# Shaping a minibinder against a DUF3168 domain-containing protein

The starting design is a helical minibinder of 78 residues, modelled against a DUF3168 domain-containing protein from the Rhizobium/Agrobacterium group. Its second and third helices lie across a set of target strands and an adjoining loop.

Target sequence: MASPDLELQGAIVARLKARTALTAIVAQRIYDRPPTNAAFPYVEYGESQVIRDDVTCLKSNLIYVTMHVWSQYSGGFKELKEIIHEVVEALDEAPLVLPSHRLVSITRRDTRHIKDPDEVTTHGVVEFLALVETSA

Starting binder sequence: NKMDELIREFEKKLKAAAKKKGLPISKEMMKKAKKLAKRALKQMPDDDYDERLRLVDDAVKFVILKLERMKKLAEAKQ

The predicted pose of the binder on its target:
Amino acid sequence: MASPDLELQGAIVARLKARTALTAIVAQRIYDRPPTNAAFPYVEYGESQVIRDDVTCLKSNLIYVTMHVWSQYSGGFKELKEIIHEVVEALDEAPLVLPSHRLVSITRRDTRHIKDPDEVTTHGVVEFLALVETSA
Amino acid sequence: NKMDELIREFEKKLKAAAKKKGLPISKEMMKKAKKLAKRALKQMPDDDYDERLRLVDDAVKFVILKLERMKKLAEAKQ
Repeated sequence: MASPDLELQGAIVARLKARTALTAIVAQRIYDRPPTNAAFPYVEYGESQVIRDDVTCLKSNLIYVTMHVWSQYSGGFKELKEIIHEVVEALDEAPLVLPSHRLVSITRRDTRHIKDPDEVTTHGVVEFLALVETSA
Repeated sequence: NKMDELIREFEKKLKAAAKKKGLPISKEMMKKAKKLAKRALKQMPDDDYDERLRLVDDAVKFVILKLERMKKLAEAKQ
């Protein structure tokens, strides 16, 4: 039985890689750790925070997931916004299946756009909130 | 103190959300829910009070989803 955090990551990455509208933009460049000199654009599976609930009913976890989107499109934020849209559409309220845990809910929590100091790279931050129940 | 204020806000919002959805919440479950909310707030500190309130909203949503899950499980056993 893998951790709920690890199983959620696997399900998220698989879902993103299966979304044709997203892969048309980023190909298979959906990374846990981007390679040195990764080609743009790409998606990075970022930080997660796990808050364990063993105090109420049904053992479960509240999981915050941060995704990062990176783009160097010369025409501004268009490409970044397109990628963020496809990531959100793939994951918001998605019925992900985890190997040993039960996803009760995953929803978009926040999105932000950032222009890097180099004025060429744009950076998107997309946050999700997931409730993951331990299967009996 | 500020933690006590956040937990009072949590309780108020949870009661309102539970009532709106027809989900009864016992005194014991409310006590447990407050314990969870406090755990989340301590684990994810922030200087911005609005961000602290946003985490309260996340915790309310989380508990509501668990109450809905428990209701469905109880109905399935009948």

Binder helix 2 follows the target from Val50 to Thr56, with its Arg39 and Gln43 hydrogen bonding to the target backbone. Helix 3 runs from the target's Tyr64 and Arg109, over Leu62, Leu129 and Leu131, to Glu133 and the loop residues Cys57 and Leu58. Every structure here, and every gain, loss or neutral effect, is computed rather than measured.

## 1. Ala40 to Val

Mutating the binder's Ala40 to Val is predicted to be favorable for binding. Both side chains rest against target Ile51 from helix 2, and the branched valine plausibly fills that hydrophobic contact better. Elsewhere, binder Glu51 gains a salt bridge with target Arg109, which may also contribute. This design becomes the current lead.

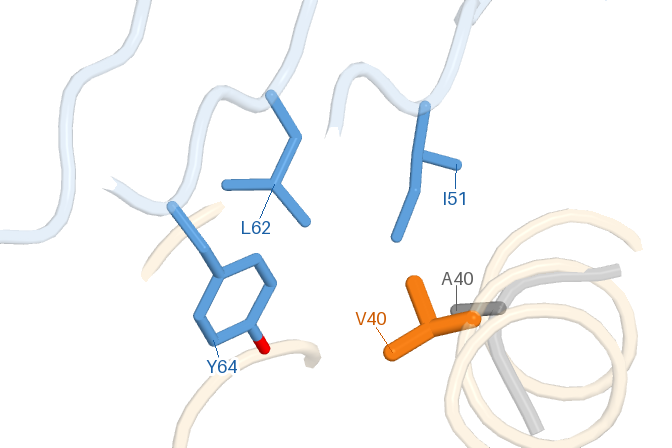
Ala40 to Val, with the old side chain in gray, the new one in orange, and target Ile51, Leu62 and Tyr64 in blue. Dashes in these pictures mark polar contacts in a single prediction; only those that persist from model to model count as bonds in the text.

## 2. Arg39 to Tyr

With Arg39 changed to Tyr, the binder is expected to bind the target less readily. The arginine lies against target Ile51, hydrogen bonds to the backbone of Arg52 and pairs with Asp54. Tyrosine keeps only the Ile51 contact, suggesting that packing cannot replace polar bonding here. Arg39 stays.

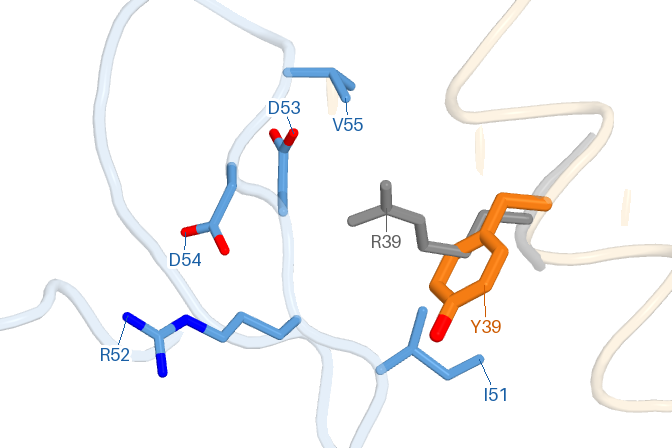
Arg39 to Tyr beside the target stretch from Ile51 to Val55.

## 3. Lys61 to Tyr

Introduced into the current lead, Lys61 to Tyr produces no net change in predicted binding. On helix 3, the lysine hydrogen bonds to target Thr107, whereas tyrosine bonds to Ser105 and leans on Thr107 and Leu129. The trade appears even, and the mutation is not kept.

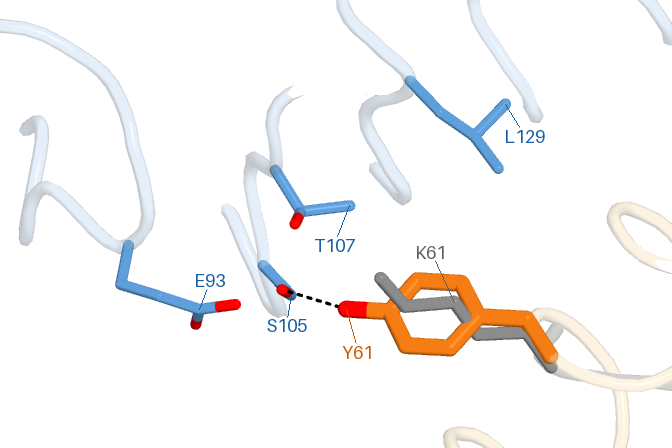
Lys61 to Tyr with target Ser105, Thr107 and Leu129.

## 4. Arg39 to Trp

Arg39 to Trp is computed to be unfavorable for binding. The indole only grazes target Ile51 and Arg52, and the arginine's bonds to the Arg52 backbone and Asp54 disappear. As in round 2, a ring seems a poor substitute for a long, flexible hydrogen bond donor. The lead is unchanged.

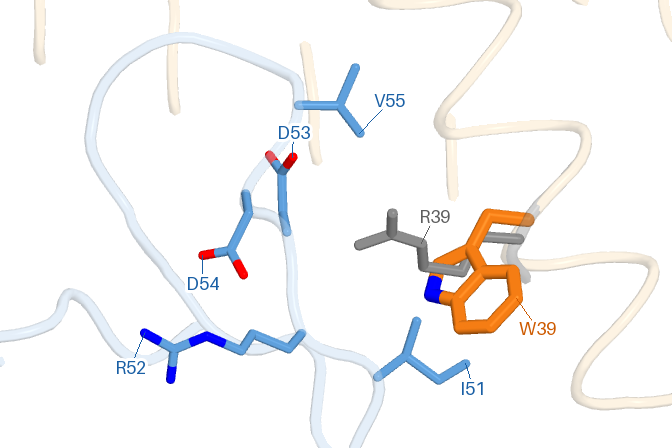
Arg39 to Trp near target Ile51, Arg52 and Asp54.

## 5. Asp58 to Met

Once Asp58 is mutated to Met, the binder is predicted to bind far less readily. This helix 3 aspartate hydrogen bonds to target Tyr64 and forms a salt bridge with Arg109. Methionine still touches Arg109 and Leu129 but makes neither polar interaction, and binder Leu55 and Leu65 lose their packing as well. The site probably needs the carboxylate, and the lead retains it.

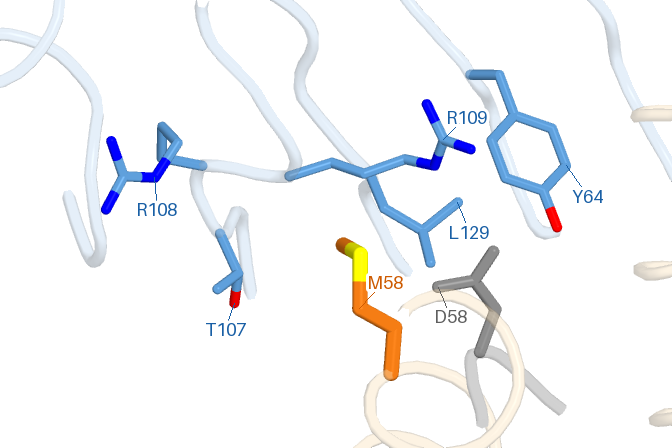
Asp58 to Met among target Tyr64, Arg109 and Leu129.

## 6. Lys61 to Arg

In the current lead, Lys61 to Arg leaves modelled binding about the same. Arginine preserves the charge and the packing against target Thr107, while the hydrogen bond moves from Thr107 to Ser105. Together with round 3, this suggests that either hydroxyl is an adequate partner. Lys61 remains.

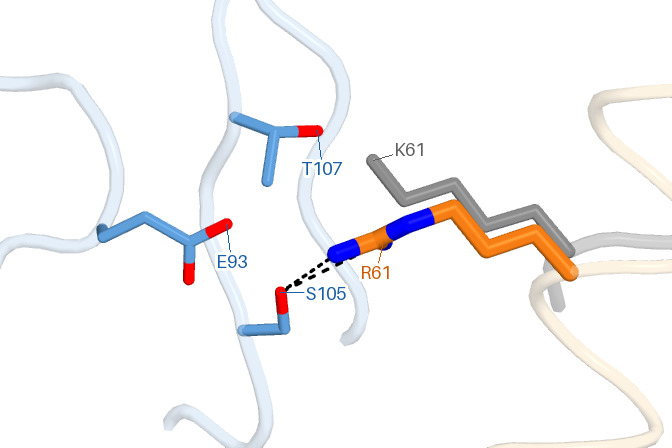
Lys61 to Arg with target Glu93, Ser105 and Thr107.

## 7. Leu55 to Glu

Leu55 to Glu is predicted to be neutral for binding. The helix 3 leucine sits against target Tyr64, whereas glutamate only brushes Tyr64 and Arg109. A nearby opposite charge does not guarantee a salt bridge, and none forms here. The leucine's packing seems to matter little, but the mutation is not adopted.

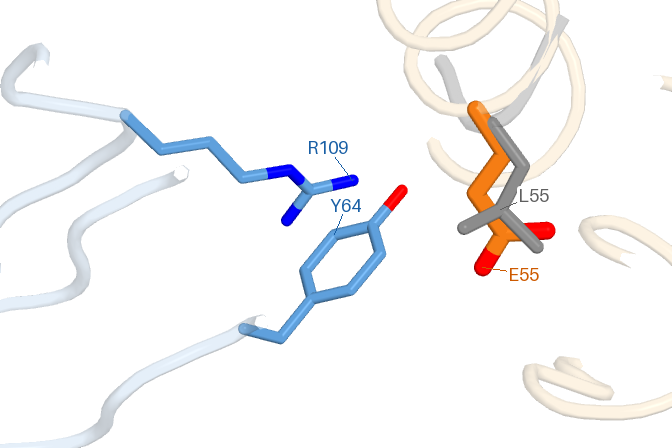
Leu55 to Glu next to target Tyr64 and Arg109.

## 8. Arg39 to Phe and Lys66 to Arg

Carrying both Arg39 to Phe and Lys66 to Arg, the binder is expected to bind far less readily. Phenylalanine touches target Ile51 but gives up the bonds to Arg52 and Asp54. On helix 3, Arg66 preserves the lysine's links to target Asp53, Thr56 and Ser60, yet loses its hydrogen bonds to the backbone of Cys57 and Leu58. Earlier rounds cast suspicion on the ring at position 39, though the two effects cannot be separated. Neither mutation is kept from this round.

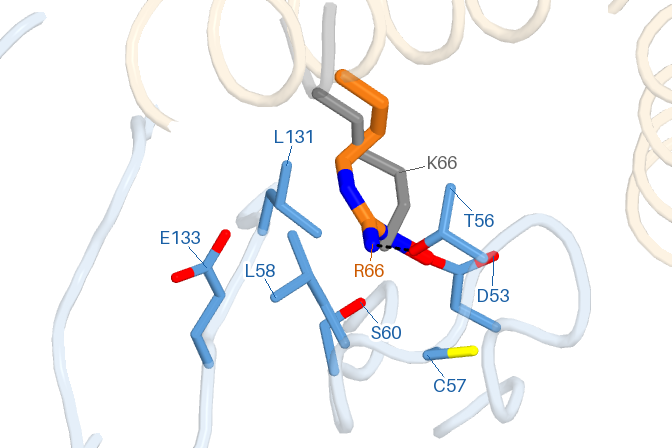
Lys66 to Arg with target Asp53, Thr56, Cys57, Leu58 and Ser60.

## 9. Arg52 to Gln

Made in the current lead, the binder mutation Arg52 to Gln produces no net change in computed binding. Neither side chain at this helix 3 position keeps a lasting contact with the target. Binder Arg54 and Lys66 lose hydrogen bonds to the backbone of target Arg109 and Cys57, respectively, at no evident cost. The lead stands.

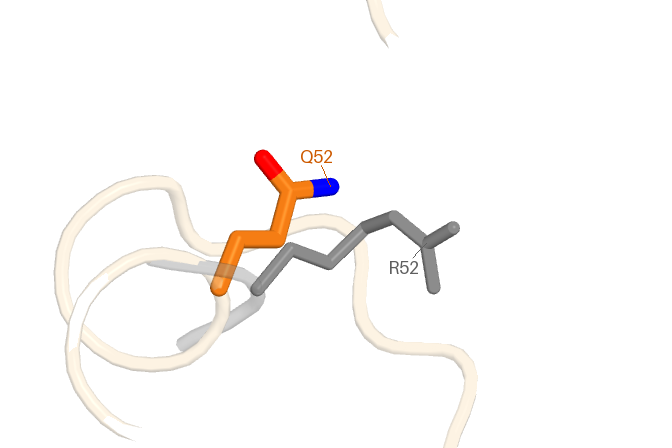
Arg52 to Gln on the binder, with no target residue close enough to draw.

## 10. Lys32 to Phe and Arg39 to Trp

Lys32 to Phe combined with Arg39 to Trp is predicted to be strongly unfavorable for binding. On helix 2, Phe32 holds the lysine's contact with target Val55 but not Thr56. Trp39 lies against target Ile51 and Arg52 without the arginine's polar bonds. The loss exceeds that of Trp39 alone in round 4, so Phe32 probably adds a penalty, at least in this pairing. Both are discarded.

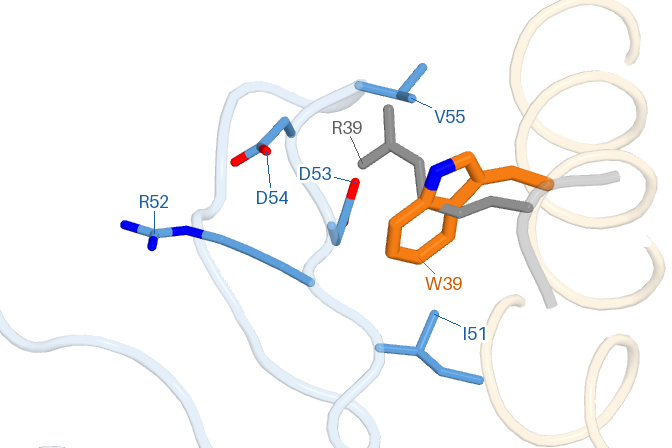
Arg39 to Trp alongside target Ile51 through Val55.

## 11. Arg54 to Tyr

With Arg54 changed to Tyr, the modelled binder binds far less readily. From helix 3, the arginine hydrogen bonds to the backbone of target Arg109 and rests against Asp110, while tyrosine scarcely reaches either. That hydrogen bond vanishes harmlessly in round 9, so it is unlikely to be the whole explanation. Removing a positive charge beside Asp110 may matter, as may the packing lost by binder Arg39 and Met44. Arg54 is retained.

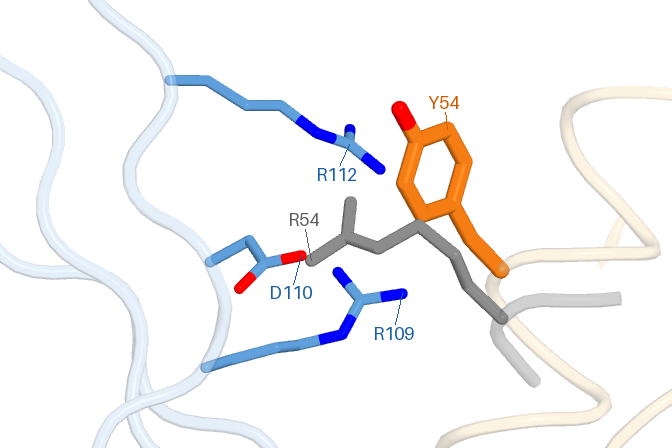
Arg54 to Tyr facing target Arg109, Asp110 and Arg112.

## 12. Met29 to Trp

Placed in the current lead, Met29 to Trp brings no net change in predicted binding. The helix 2 methionine touches Thr56 and Cys57 of the target loop, and tryptophan touches only Thr56. The extra bulk finds no new partner, and Met29 stays.

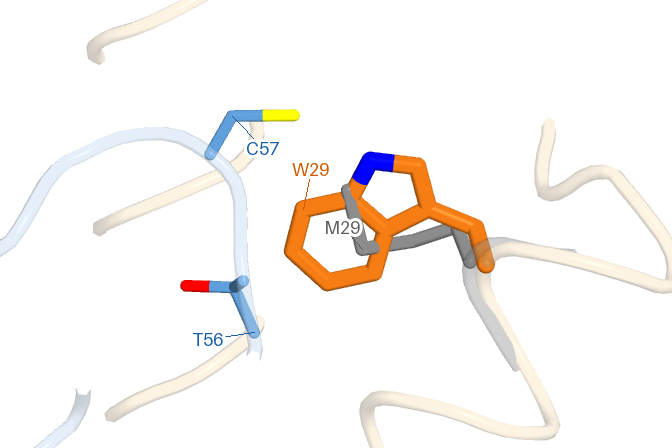
Met29 to Trp by target Thr56 and Cys57.

## 13. Phe62 to Ala and Lys66 to Arg

Phe62 to Ala together with Lys66 to Arg is computed to be favorable for binding. On helix 3, Ala62 keeps contact with target Leu62 but releases Leu131. Arg66 leaves the lysine's partners between target Asp53 and Ser60 and forms a salt bridge with Glu133, despite the like charge of nearby Arg102. Binder Ala33 and Val63 now meet target Val55, and Val40 meets Tyr64, while binder Arg39 loses its salt bridge with Asp54.

Removing the bulky ring may let the helices settle differently, which would explain why Arg66 finds a different partner than in round 8. Neither mutation is tested alone, so the credit belongs to the pair, and both enter the current lead.

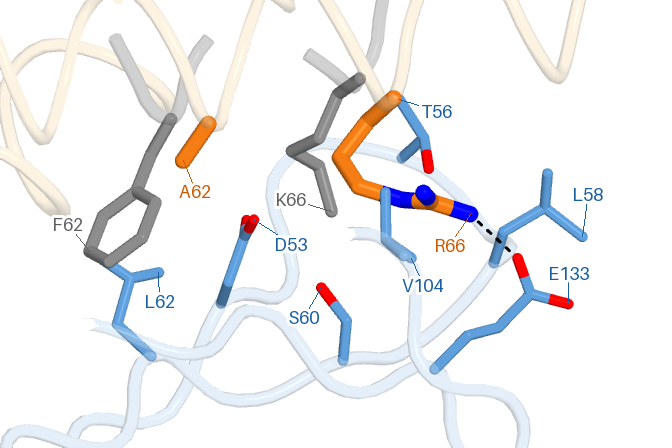
Phe62 to Ala and Lys66 to Arg with target Asp53, Ser60, Leu62 and Glu133.

## 14. Lys38 to Arg

After Lys38 is mutated to Arg, the binder is expected to bind as before. Neither residue engages the target steadily from this helix 2 position, and the charge is conserved, so a neutral result is unsurprising. The mutation is not carried forward.

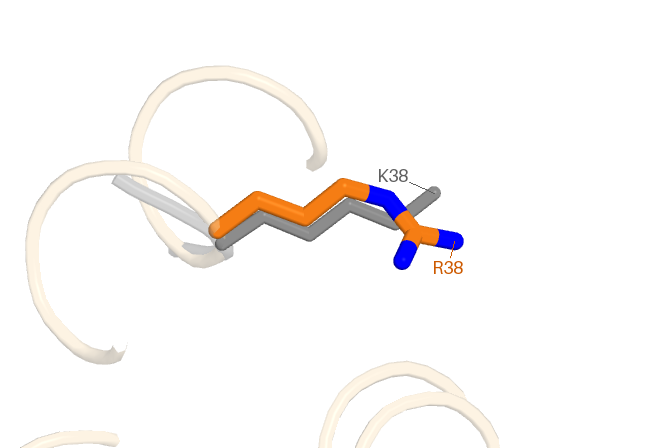
Lys38 to Arg, with no target residue near enough to be shown.

## 15. Met44 to Leu

Introduced into the current lead, Met44 to Leu produces no net change in modelled binding. From the loop between helices 2 and 3, methionine contacts target Gln49 and Tyr64. Leucine does the same and adds Ile51, while binder Gln43 gains a hydrogen bond to Gln49. These additions bring no clear benefit, and Met44 remains.

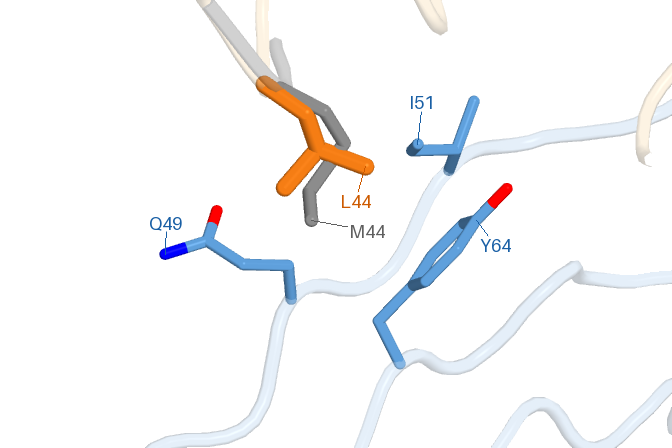
Met44 to Leu with target Gln49, Ile51 and Tyr64.

## 16. Met44 to Thr

Met44 to Thr is predicted to be neutral for binding. The short, polar threonine lets go of target Gln49 and Tyr64 and finds no stable replacement. Other contacts shift both ways: binder Arg39 regains its salt bridge with target Asp54, while Gln43 loses its bond to the Val50 backbone. Either the loop's packing contributes little or the rearrangement compensates. The lead is unchanged.

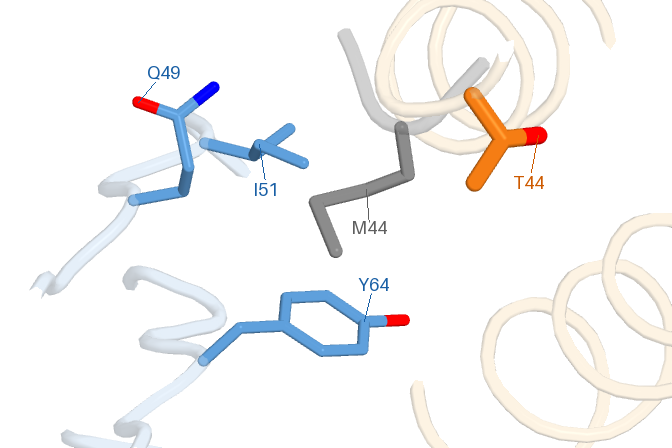
Met44 to Thr near target Gln49, Ile51 and Tyr64.

## 17. Arg69 to Leu

With Arg69 changed to Leu, the binder is predicted to bind less readily. Toward the end of helix 3, the arginine lies against target Leu58 and pairs with Glu133. Leucine makes only glancing contact with either. It removes a like charge near target Arg102, but that relief apparently does not repay the lost reach and charge pairing. Arg69 stays.

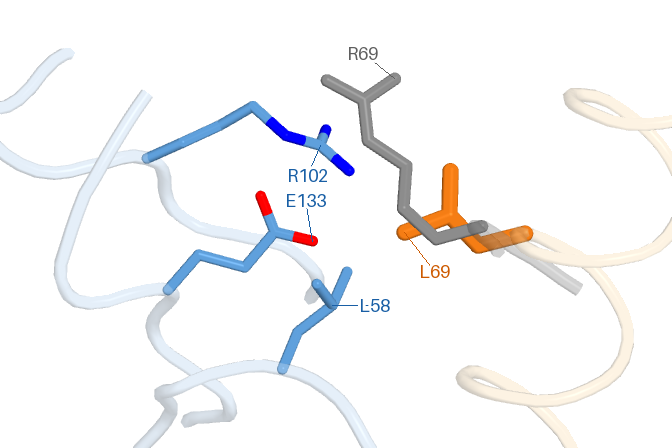
Arg69 to Leu among target Leu58, Arg102 and Glu133.

## 18. Arg39 to Tyr and Leu55 to His

Added to the current lead, Arg39 to Tyr and Leu55 to His produce a large loss in computed binding. Tyr39 keeps contact with target Ile51 but forfeits the bond to the Arg52 backbone, and binder Gln43 loses its own backbone bond to Val50. His55 exchanges packing against target Tyr64 for a hydrogen bond to Arg109. Since this lead already lacks the Asp54 salt bridge, the result hints that the backbone bonds matter, although His55 may share the blame. Both mutations are dropped.

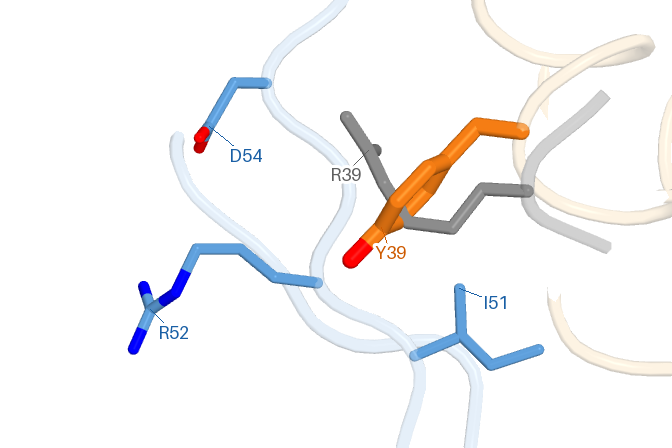
Arg39 to Tyr with target Ile51, Arg52 and Asp54.

## 19. Leu36 to Phe

Leu36 to Phe is predicted to be favorable for binding. The helix 2 leucine touches target Asp53 and Val55, and phenylalanine extends this footprint to Ile51, Arg52 and Leu62. The ring may use room opened by the earlier Phe62 to Ala mutation, though that dependence is untested. Binder Arg39 recovers its salt bridge with target Asp54 and Arg66 gains a hydrogen bond to Ser60, while Arg69 loses its pairing with Glu133. The mutation is kept.

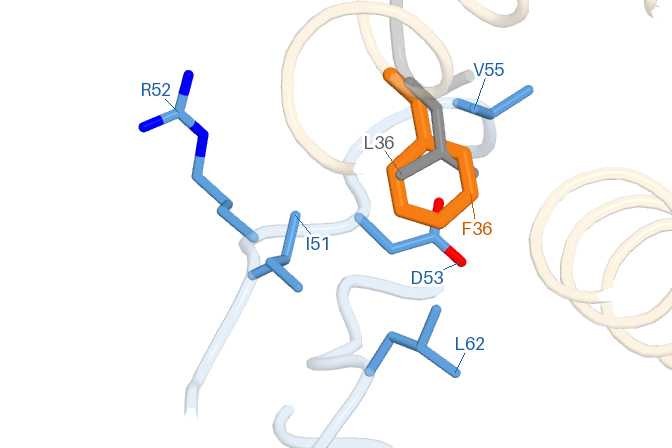
Leu36 to Phe with target Ile51, Arg52, Asp53, Val55 and Leu62.

## The final design and what the target favors

The best design carries Leu36 to Phe, Ala40 to Val, Phe62 to Ala and Lys66 to Arg. Its predicted binding is far better than that of the starting design, and its interface is modelled with confidence.

Final binder sequence: NKMDELIREFEKKLKAAAKKKGLPISKEMMKKAKKFAKRVLKQMPDDDYDERLRLVDDAVKAVILRLERMKKLAEAKQ

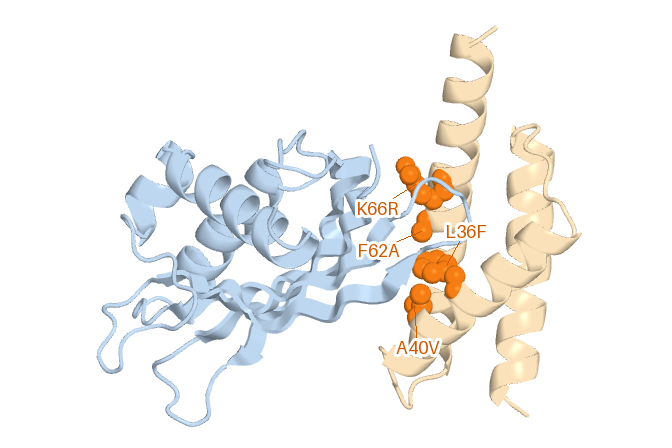
The whole final complex, with the target in pale blue, the binder in pale orange, and side chains that differ from the start as orange spheres.

The predictions favor a binder that covers the target's Ile51, Val55, Leu62 and Tyr64 with hydrophobic side chains from helix 2, namely phenylalanine at position 36 and valine at 40. On helix 3, they favor a small alanine at 62 jointly with an arginine at 66 that reaches target Glu133.

Around this packing, the predictions favor specific charged residues on the binder: Arg39 for the backbone of target Arg52, Arg54 beside Arg109 and Asp110, Asp58 for Tyr64 and Arg109, and Arg69 near Leu58 and Glu133. Binder positions 29, 38, 44, 52, 55 and 61 tolerate the single mutations tried, without benefit. The changes to avoid are those that trade the key charged residues for rings or hydrophobic groups: an aromatic at 39, tyrosine at 54, methionine at 58 or leucine at 69. On this surface, added bulk is predicted to help where it builds on an existing hydrophobic contact near target Ile51 and leaves those polar side chains in place.